Mutating a nanobody against a DUF4440 domain-containing protein

The starting design was a nanobody with no settled position on its target, a DUF4440 domain-containing protein from Pseudomonadota. The two chains could not be placed together reliably, so none of the binder's residues had an identifiable partner. Every structure and outcome described here came from computational prediction, and none was measured.

Target sequence: MTEKKIAEGPHLAEILALETKVWEALVAGDPEADGRLLSEDFLGVYPSGFSDKAGHCGQLKDGPVMAQYRLSDAQLRIITERAALLSYRARYCPAGSGHWQVMLISSLWEESTAGWINTFSQDTPETGA

Starting nanobody: EVQLVESGGGLVQAGGSLRLSCAASGFTFSSYDMDWYRQAPGKQRVVVASIFDYGSATYSNSVKGRFTISRDNAKNTVYLQMNSLKPEDTAVYYCAAADPRSRSGGPDYWGQGTQVTVSS

Structure prediction before any mutation:
Amino acid sequence: MTEKKIAEGPHLAEILALETKVWEALVAGDPEADGRLLSEDFLGVYPSGFSDKAGHCGQLKDGPVMAQYRLSDAQLRIITERAALLSYRARYCPAGSGHWQVMLISSLWEESTAGWINTFSQDTPETGA
Amino acid sequence: EVQLVESGGGLVQAGGSLRLSCAASGFTFSSYDMDWYRQAPGKQRVVVASIFDYGSATYSNSVKGRFTISRDNAKNTVYLQMNSLKPEDTAVYYCAAADPRSRSGGPDYWGQGTQVTVSS
């Protein structure tokens, strides 16, 4: 039996703004901005395989990886007063591409002494219908 | 009928500033992401700034720190404040509108463009 949320937590707008900063770092090609938002034990679960903080930041070594993005249909699940799961649809255009792609993304945000930090993210390609 | 009408382009010296405006009508402005694109001679049209329906903005590396996009939902208008202009900013600038929930993800509507020319 799943326990109900029992504590006050962050609002959707707060967590979505943090997620947007990760996307801004990908558009800017800024590995320091990206890394400040990821925990040292960050786990990424991607179609290409598992990744970590070094891998996520390292994709930016040669510059931006995204040209443009649009986030929609965001939903927030409060896990505890210090942990929330954000799920949303991302439409994006990789840097140097004229082609848009779509994923459903879930990101776990946890509050630390230094602020909210992204500890887990999973990308699910949206299958065509 | 959807219209996007850009204004504020012109000739400016390097180091100067311009503010572009785009007046929108014919759609629910507050529900759309708004973009500024530019196309330099002989180049592809590229996005330089976007402002989302929820208010956050993003910028290309070439303009970050110099350009600021903003929107006024009460006036159905999006702006691009361009500071510290360089000759390489010379281009036709286009306003575009995109429904973030659409299948394509890209802009649904385009303005006719406004010329910005930055002289040395």
């Amino acid at each position: 039996m799943t326990e109900k949320k029992i504590a006050e937590g962050p609002h959707l707008a707060e967590i979505l703004a943090l997620e947007t900063k990760v996307w801004e770092a990908l558009v800017a090609g800024d590995p320091e901005a990206d890394g400040r938002l990821l925990s040292e034990d960050f786990l990424g679960v991607y179609p290409s395989g598992f990744s970590d903080k070094a891998g996520h930041c390292g994709q930016l070594k040669d510059g931006p990886v995204m040209a443009q993005y649009r986030l929609s249909d965001a939903q927030l699940r409060i896990i505890t007063e210090r942990a929330a799961l954000l799920s949303y649809r991302a439409r994006y255009c990789p840097a140097g591409s004229g082609h848009w792609q779509v994923m459903l993304i879930s990101s776990l945000w946890e509050e630390s002494t230094a602020g909210w930090i992204n500890t887990f993210s999973q990308d699910t390609p949206e299958t065509g219908a | 009928e959807v219209q996007l009408v850009e204004s504020g382009g012109g000739l400016v010296q390097a180091g100067g500033s311009l503010r572009l405006s785009c007046a929108a009508s014919g759609f629910t402005f507050s529900s759309y992401d708004m973009d500024w694109y530019r196309q330099a001679p002989g180049k592809q049209r590229v996005v330089v700034a976007s402002i989302f329906d929820y208010g956050s903005a993003t910028y290309s590396n070439s303009v970050k720190g110099r350009f600021t996009i903003s929107r006024d939902n009460a006036k159905n208008t999006v702006y691009l404040q361009m500071n510290s202009l360089k000759p390489e900013d010379t281009a036709v600038y286009y306003c575009a509108a995109a429904d973030p929930r659409s299948r394509s993800g890209g802009p649904d509507y385009w303005g006719q463009g406004t010329q910005v020319t930055v002289s040395s």

Residues are numbered sequentially along each chain, without an antibody numbering scheme. Every mutation was made in the binder, and each mutant was built on and compared with the current lead, the best design up to that point.

Mutant 1. D33G, in CDR1, was predicted to bind worse than the starting design. The mutation removed a negatively charged side chain and gave the backbone more freedom. Either change could have been costly, but neither design had a dependable placement from which to judge.

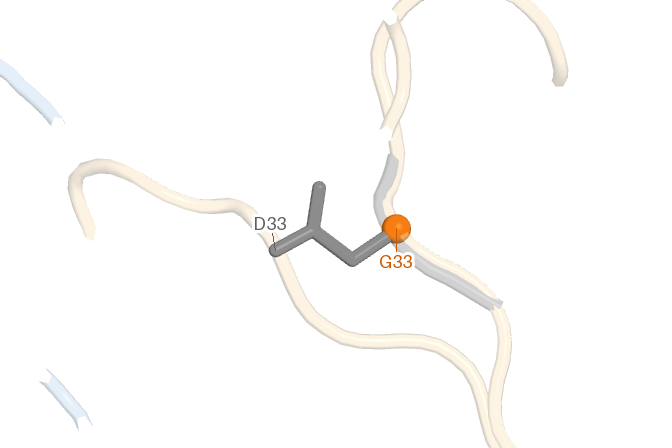
D33G, with the old binder laid onto the new pose and no target residue near enough to draw; close-ups show the old side chain in gray, the new one in orange and target residues in blue. In every panel, a dashed line is a polar contact in that particular model; the text counts only contacts that most of the models share.

Mutant 2. With G105V, in CDR3, the nanobody was predicted to bind worse. Glycine can adopt backbone angles that are difficult for the branched valine, so the loop may have lost a useful shape. No contacts could be assigned before or after to test that idea.

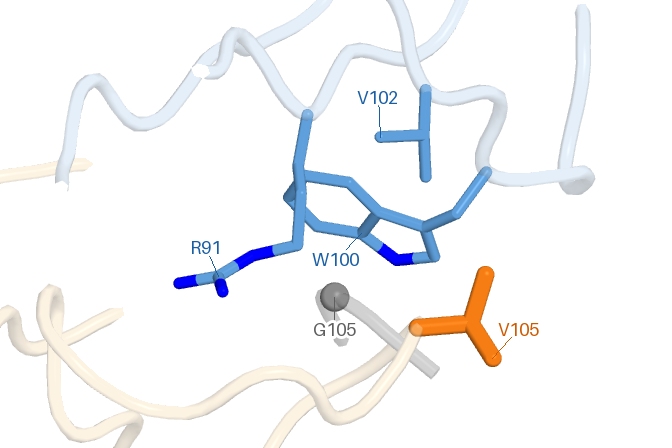
G105V, shown with target residues R91, W100 and V102.

Mutant 3. R101K exchanged one positive CDR3 side chain for another, and predicted binding worsened. Lysine kept the charge but replaced the flat guanidinium group with a compact amine. The complex remained too uncertain to show why that mattered.

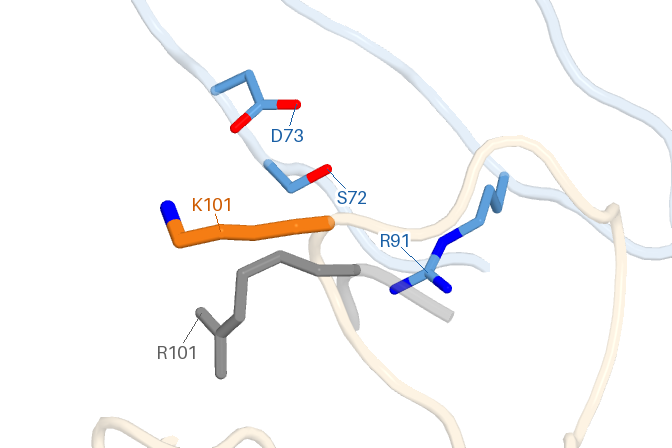
R101K beside S72, D73 and R91 of the target.

Mutant 4. T58R, in CDR2, gave a binder predicted to bind worse. A short hydroxyl-bearing side chain became long and positively charged. Its size or charge may have been unsuitable, although neither residue had a discernible partner.

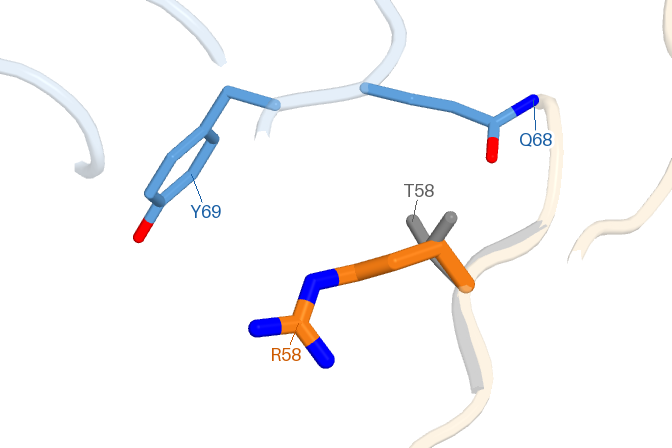
T58R with target Q68 and Y69, the old binder superimposed on the new pose.

Mutant 5. A98L enlarged a hydrophobic side chain in CDR3 and was predicted to bind about as well as the starting design. The extra nonpolar surface did not give the nanobody a definite site, and the mutation was not kept.

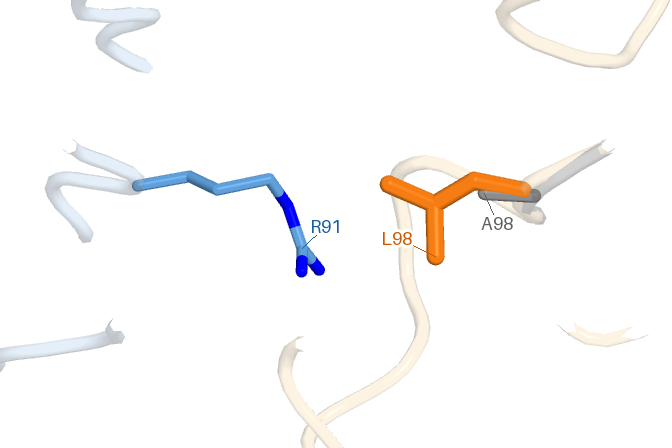
A98L with target R91, the old binder overlaid on the new pose.

Mutant 6. S50A, in CDR2, was predicted to bind worse. Alanine lacks the hydroxyl with which serine makes hydrogen bonds. With both complexes poorly defined, the loss could not be traced to any particular bond.

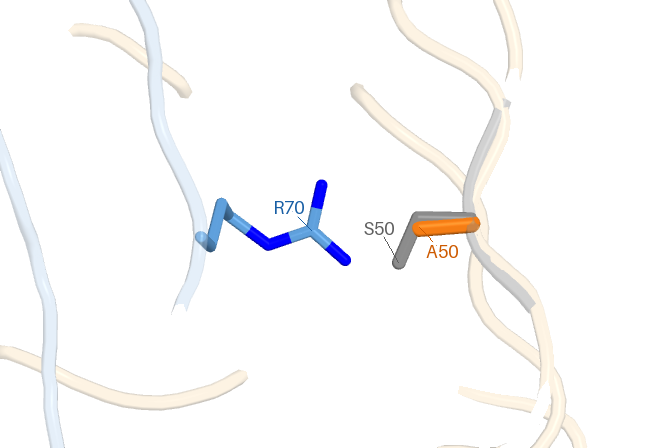
S50A with target R70, the old binder laid onto the new pose.

Mutant 7. After D35N, in CDR1, predicted binding was worse. Asparagine is close to aspartate in size but neutral, which suggested that the negative charge was useful. Neither design was placed firmly enough to reveal a partner for it.

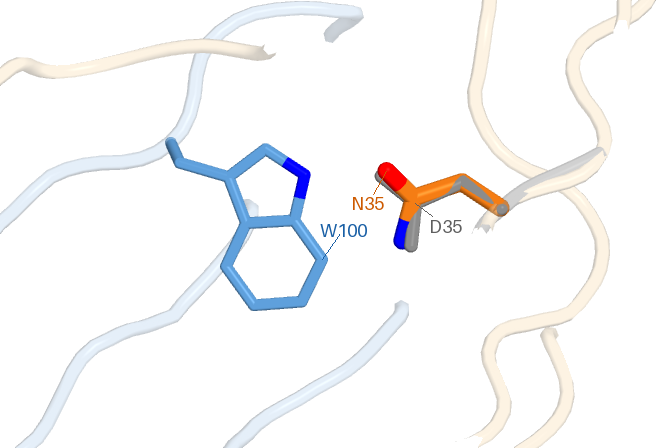
D35N with target W100, the old binder superimposed on the new pose.

Mutant 8. R101D reversed a charge in CDR3 and was predicted to bind worse. There were still no trustworthy contacts to explain the result. Since positive lysine had also done worse here, charge alone seemed an inadequate explanation. The starting design remained the current lead.

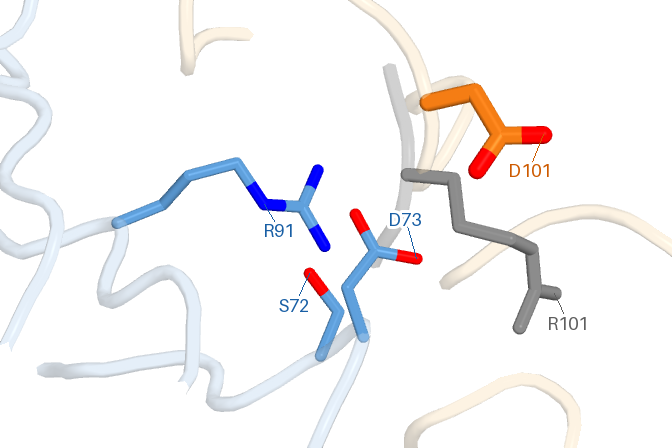
R101D, shown with target residues S72, D73 and R91.

Mutant 9. S104D added a negative charge to CDR3 and was predicted to bind far better. The previously unplaced nanobody now took a well-defined position, although D104 itself only grazed target R91 and W100. A carboxylate near the positive R91 may have supplied electrostatic attraction, or it may have favored a suitable loop shape. Such slight contact did not by itself explain so large a gain. The mutant became the current lead.

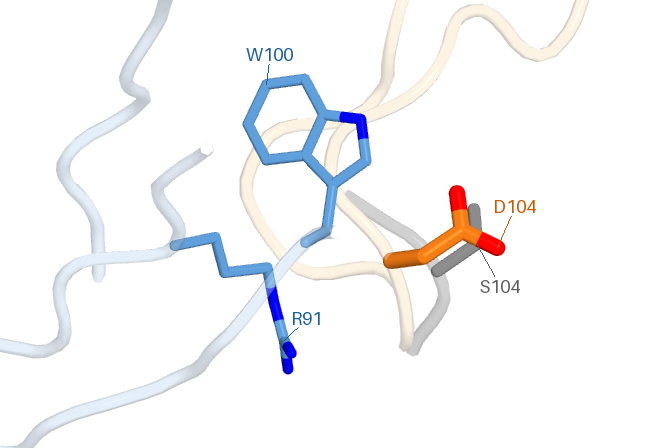
S104D beside R91 and W100 of the target.

Mutant 10. A98V, in CDR3, was predicted to bind far worse than the current lead. Alanine had rested against target R70, whereas with valine the whole binder lost its defined position. A larger side chain probably did not fit this close approach. Leucine had made little difference at the same position, but in a design with no settled interface to disturb.

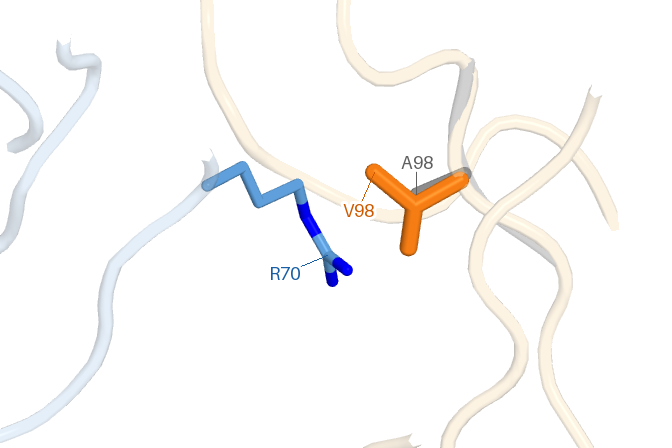
A98V with target R70, the mutant laid onto the earlier design's pose.

Mutant 11. With R103E, a charge reversal in CDR3, the nanobody was predicted to bind better. Both the old and new residues made a backbone hydrogen bond to target R91, so the direct contact did not account for the difference. A plausible reason was electrostatic: glutamate removed a positive charge near the target arginine and added a negative one next to binder D104. E103 joined D104 in the current lead.

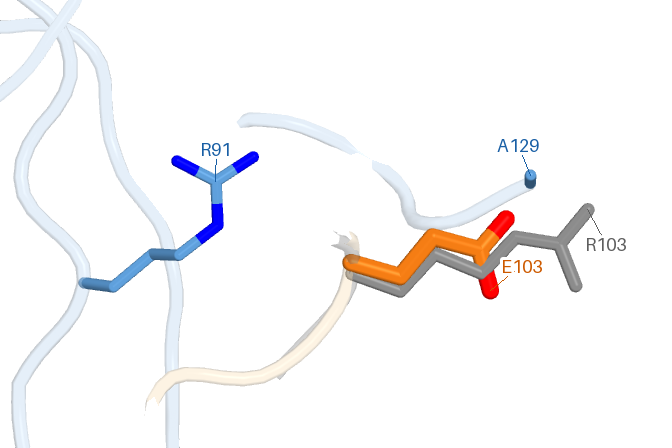
R103E, shown with target residues R91 and A129.

Mutant 12. T58S removed a methyl group from CDR2, and the mutant was predicted to bind better. Like threonine, serine hydrogen-bonded to target E24 and lay against target Y69. Elsewhere, binder framework residue N61 gained a contact with target A28. Keeping the hydroxyl on a smaller side chain may have let this face settle closer, a reading consistent with the poorer result for bulky arginine. S58 was carried forward with E103 and D104.

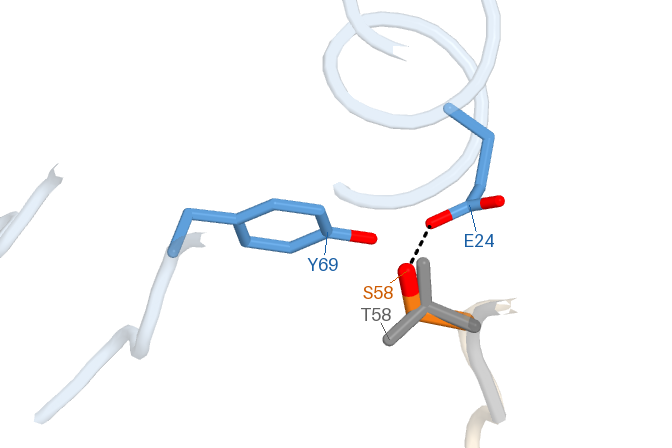
T58S beside E24 and Y69 of the target.

Mutant 13. G105L, in CDR3, was predicted to bind far worse. Glycine had made a backbone hydrogen bond to target R70, and leucine instead leaned on target R91 and W100. Binder E103 also lost its backbone bond to R91, and binder Y54 lost contact with target L71. The new packing apparently did not repay these losses. Together with G105V, this suggested that the loop needed glycine's small size or flexibility.

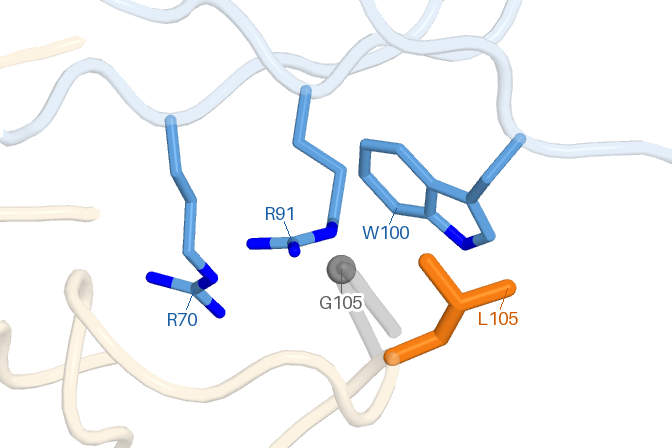
G105L with target residues R70, R91 and W100.

Mutant 14. D104G removed an acidic CDR3 side chain, and predicted binding became far worse. The binder shifted on the target: where aspartate had brushed target R91 and W100, glycine made only marginal contact with target V102 and E126. The hydrogen bond from binder N61 to the backbone of target V27 disappeared, as did the backbone bond from binder E103 to R91. Aspartate had now outperformed both serine and glycine, suggesting that it helped orient the binder despite touching so little.

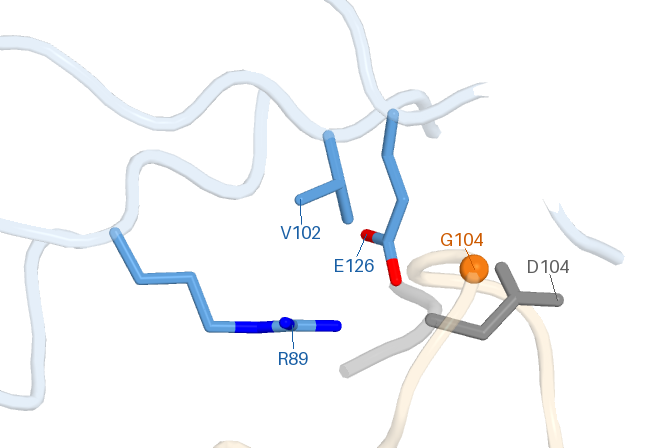
D104G with target R89, V102 and E126, the old binder overlaid on the new pose.

Mutant 15. R101Q, in CDR3, left predicted binding essentially unchanged. Arginine's backbone hydrogen bond to target R91 gave way to a hydrogen bond from glutamine to target D73, and one may have compensated for the other. This did not show that any residue would serve, since lysine and aspartate had both done worse in the starting design. The current lead kept R101.

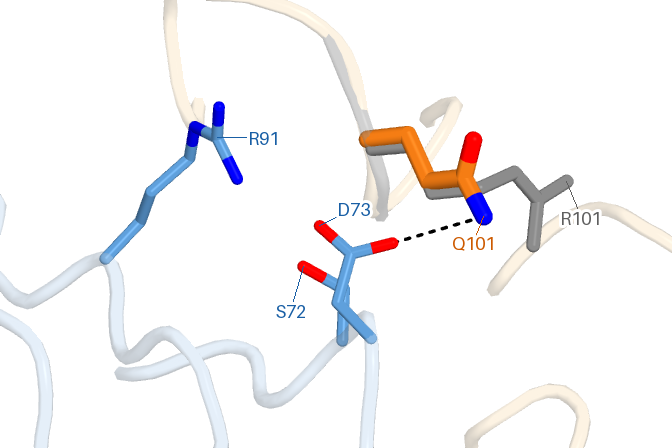
R101Q with target residues S72, D73 and R91.

Mutant 16. With Y54V, in CDR2, the nanobody was predicted to bind far worse. Tyrosine had packed against target L16 and L71 and hydrogen-bonded to target T20, while valine made no lasting contact. Binder S56 also came away from T20, and binder N61 and E103 lost their respective hydrogen bonds to target V27 and R91. Although hydrophobic, valine was probably too short to reach the leucines, and it had no hydroxyl to offer. The wider losses suggested that tyrosine steadied the whole interface.

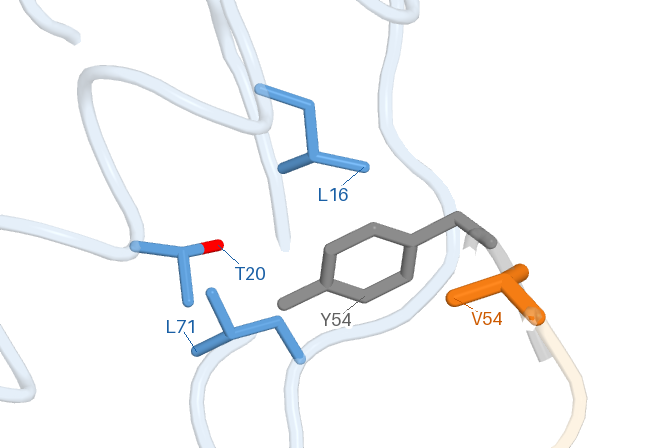
Y54V beside L16, T20 and L71 of the target.

Mutant 17. D35A, in CDR1, was predicted to bind far worse. Aspartate had formed a salt bridge with target R70, and with alanine the nanobody could no longer be placed reliably. The charge pair therefore appeared to be an anchor. That inference also fitted D35N, which had kept the size but removed the charge.

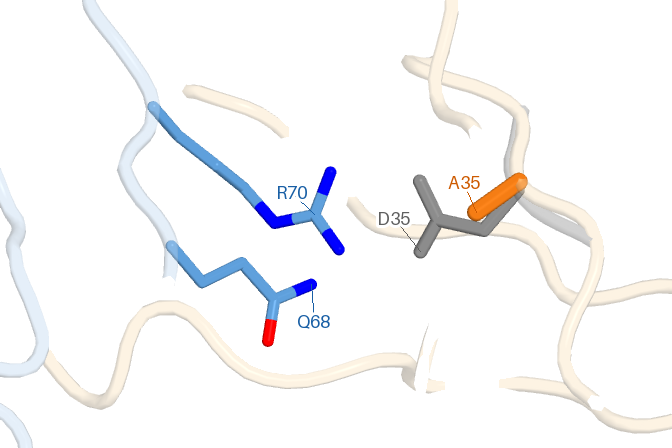
D35A with target Q68 and R70, the mutant laid onto the earlier design's pose.

The best design overall was mutant 12, which carried T58S, R103E and S104D and was predicted to bind far better than the starting nanobody, through a confidently modelled interface.

Final nanobody: EVQLVESGGGLVQAGGSLRLSCAASGFTFSSYDMDWYRQAPGKQRVVVASIFDYGSASYSNSVKGRFTISRDNAKNTVYLQMNSLKPEDTAVYYCAAADPRSEDGGPDYWGQGTQVTVSS

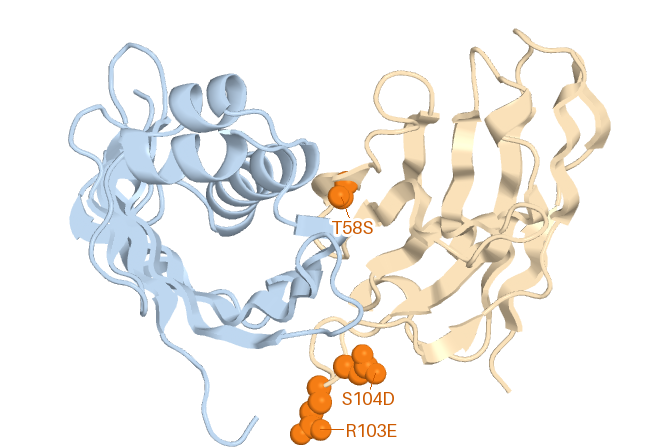
The whole final complex, with the target in pale blue, the binder in pale orange and the side chains changed by T58S, R103E and S104D as orange spheres.

The predictions favored a binder that accommodated the target's arginines R70 and R91 in different ways. R70 was met directly, by salt bridges from binder D33 and D35, packing from D33 and the small A98, and a backbone hydrogen bond from G105. R91 was held by backbone hydrogen bonds from binder P100 through E103, with P100 also bonding to target S72. Acidic side chains were favored at binder positions 103 and 104, probably for their charge or their influence on loop shape, since neither formed a salt bridge.

Elsewhere, the favored interface combined aromatic packing with hydrogen bonds. Binder Y54 supplied a long, hydroxyl-bearing aromatic side chain for target L16, T20 and L71, and a small hydroxyl residue at binder position 58 suited target E24 and Y69. Other binder positions contributed contacts but were never mutated: F52 lay against target T20 and Y69, S56 against T20, and framework residues Y37 and V47 met target Q68 while N61 met target V27 and A28.

The changes to avoid in the binder, by these predictions, were removing the acids at 33, 35 or 104, putting valine at 98, adding bulk at 58 or 105, and shortening Y54. The favored design placed negative charge near the target's arginines, kept small residues where the chains approached closely, and reached the target's leucines with a tyrosine.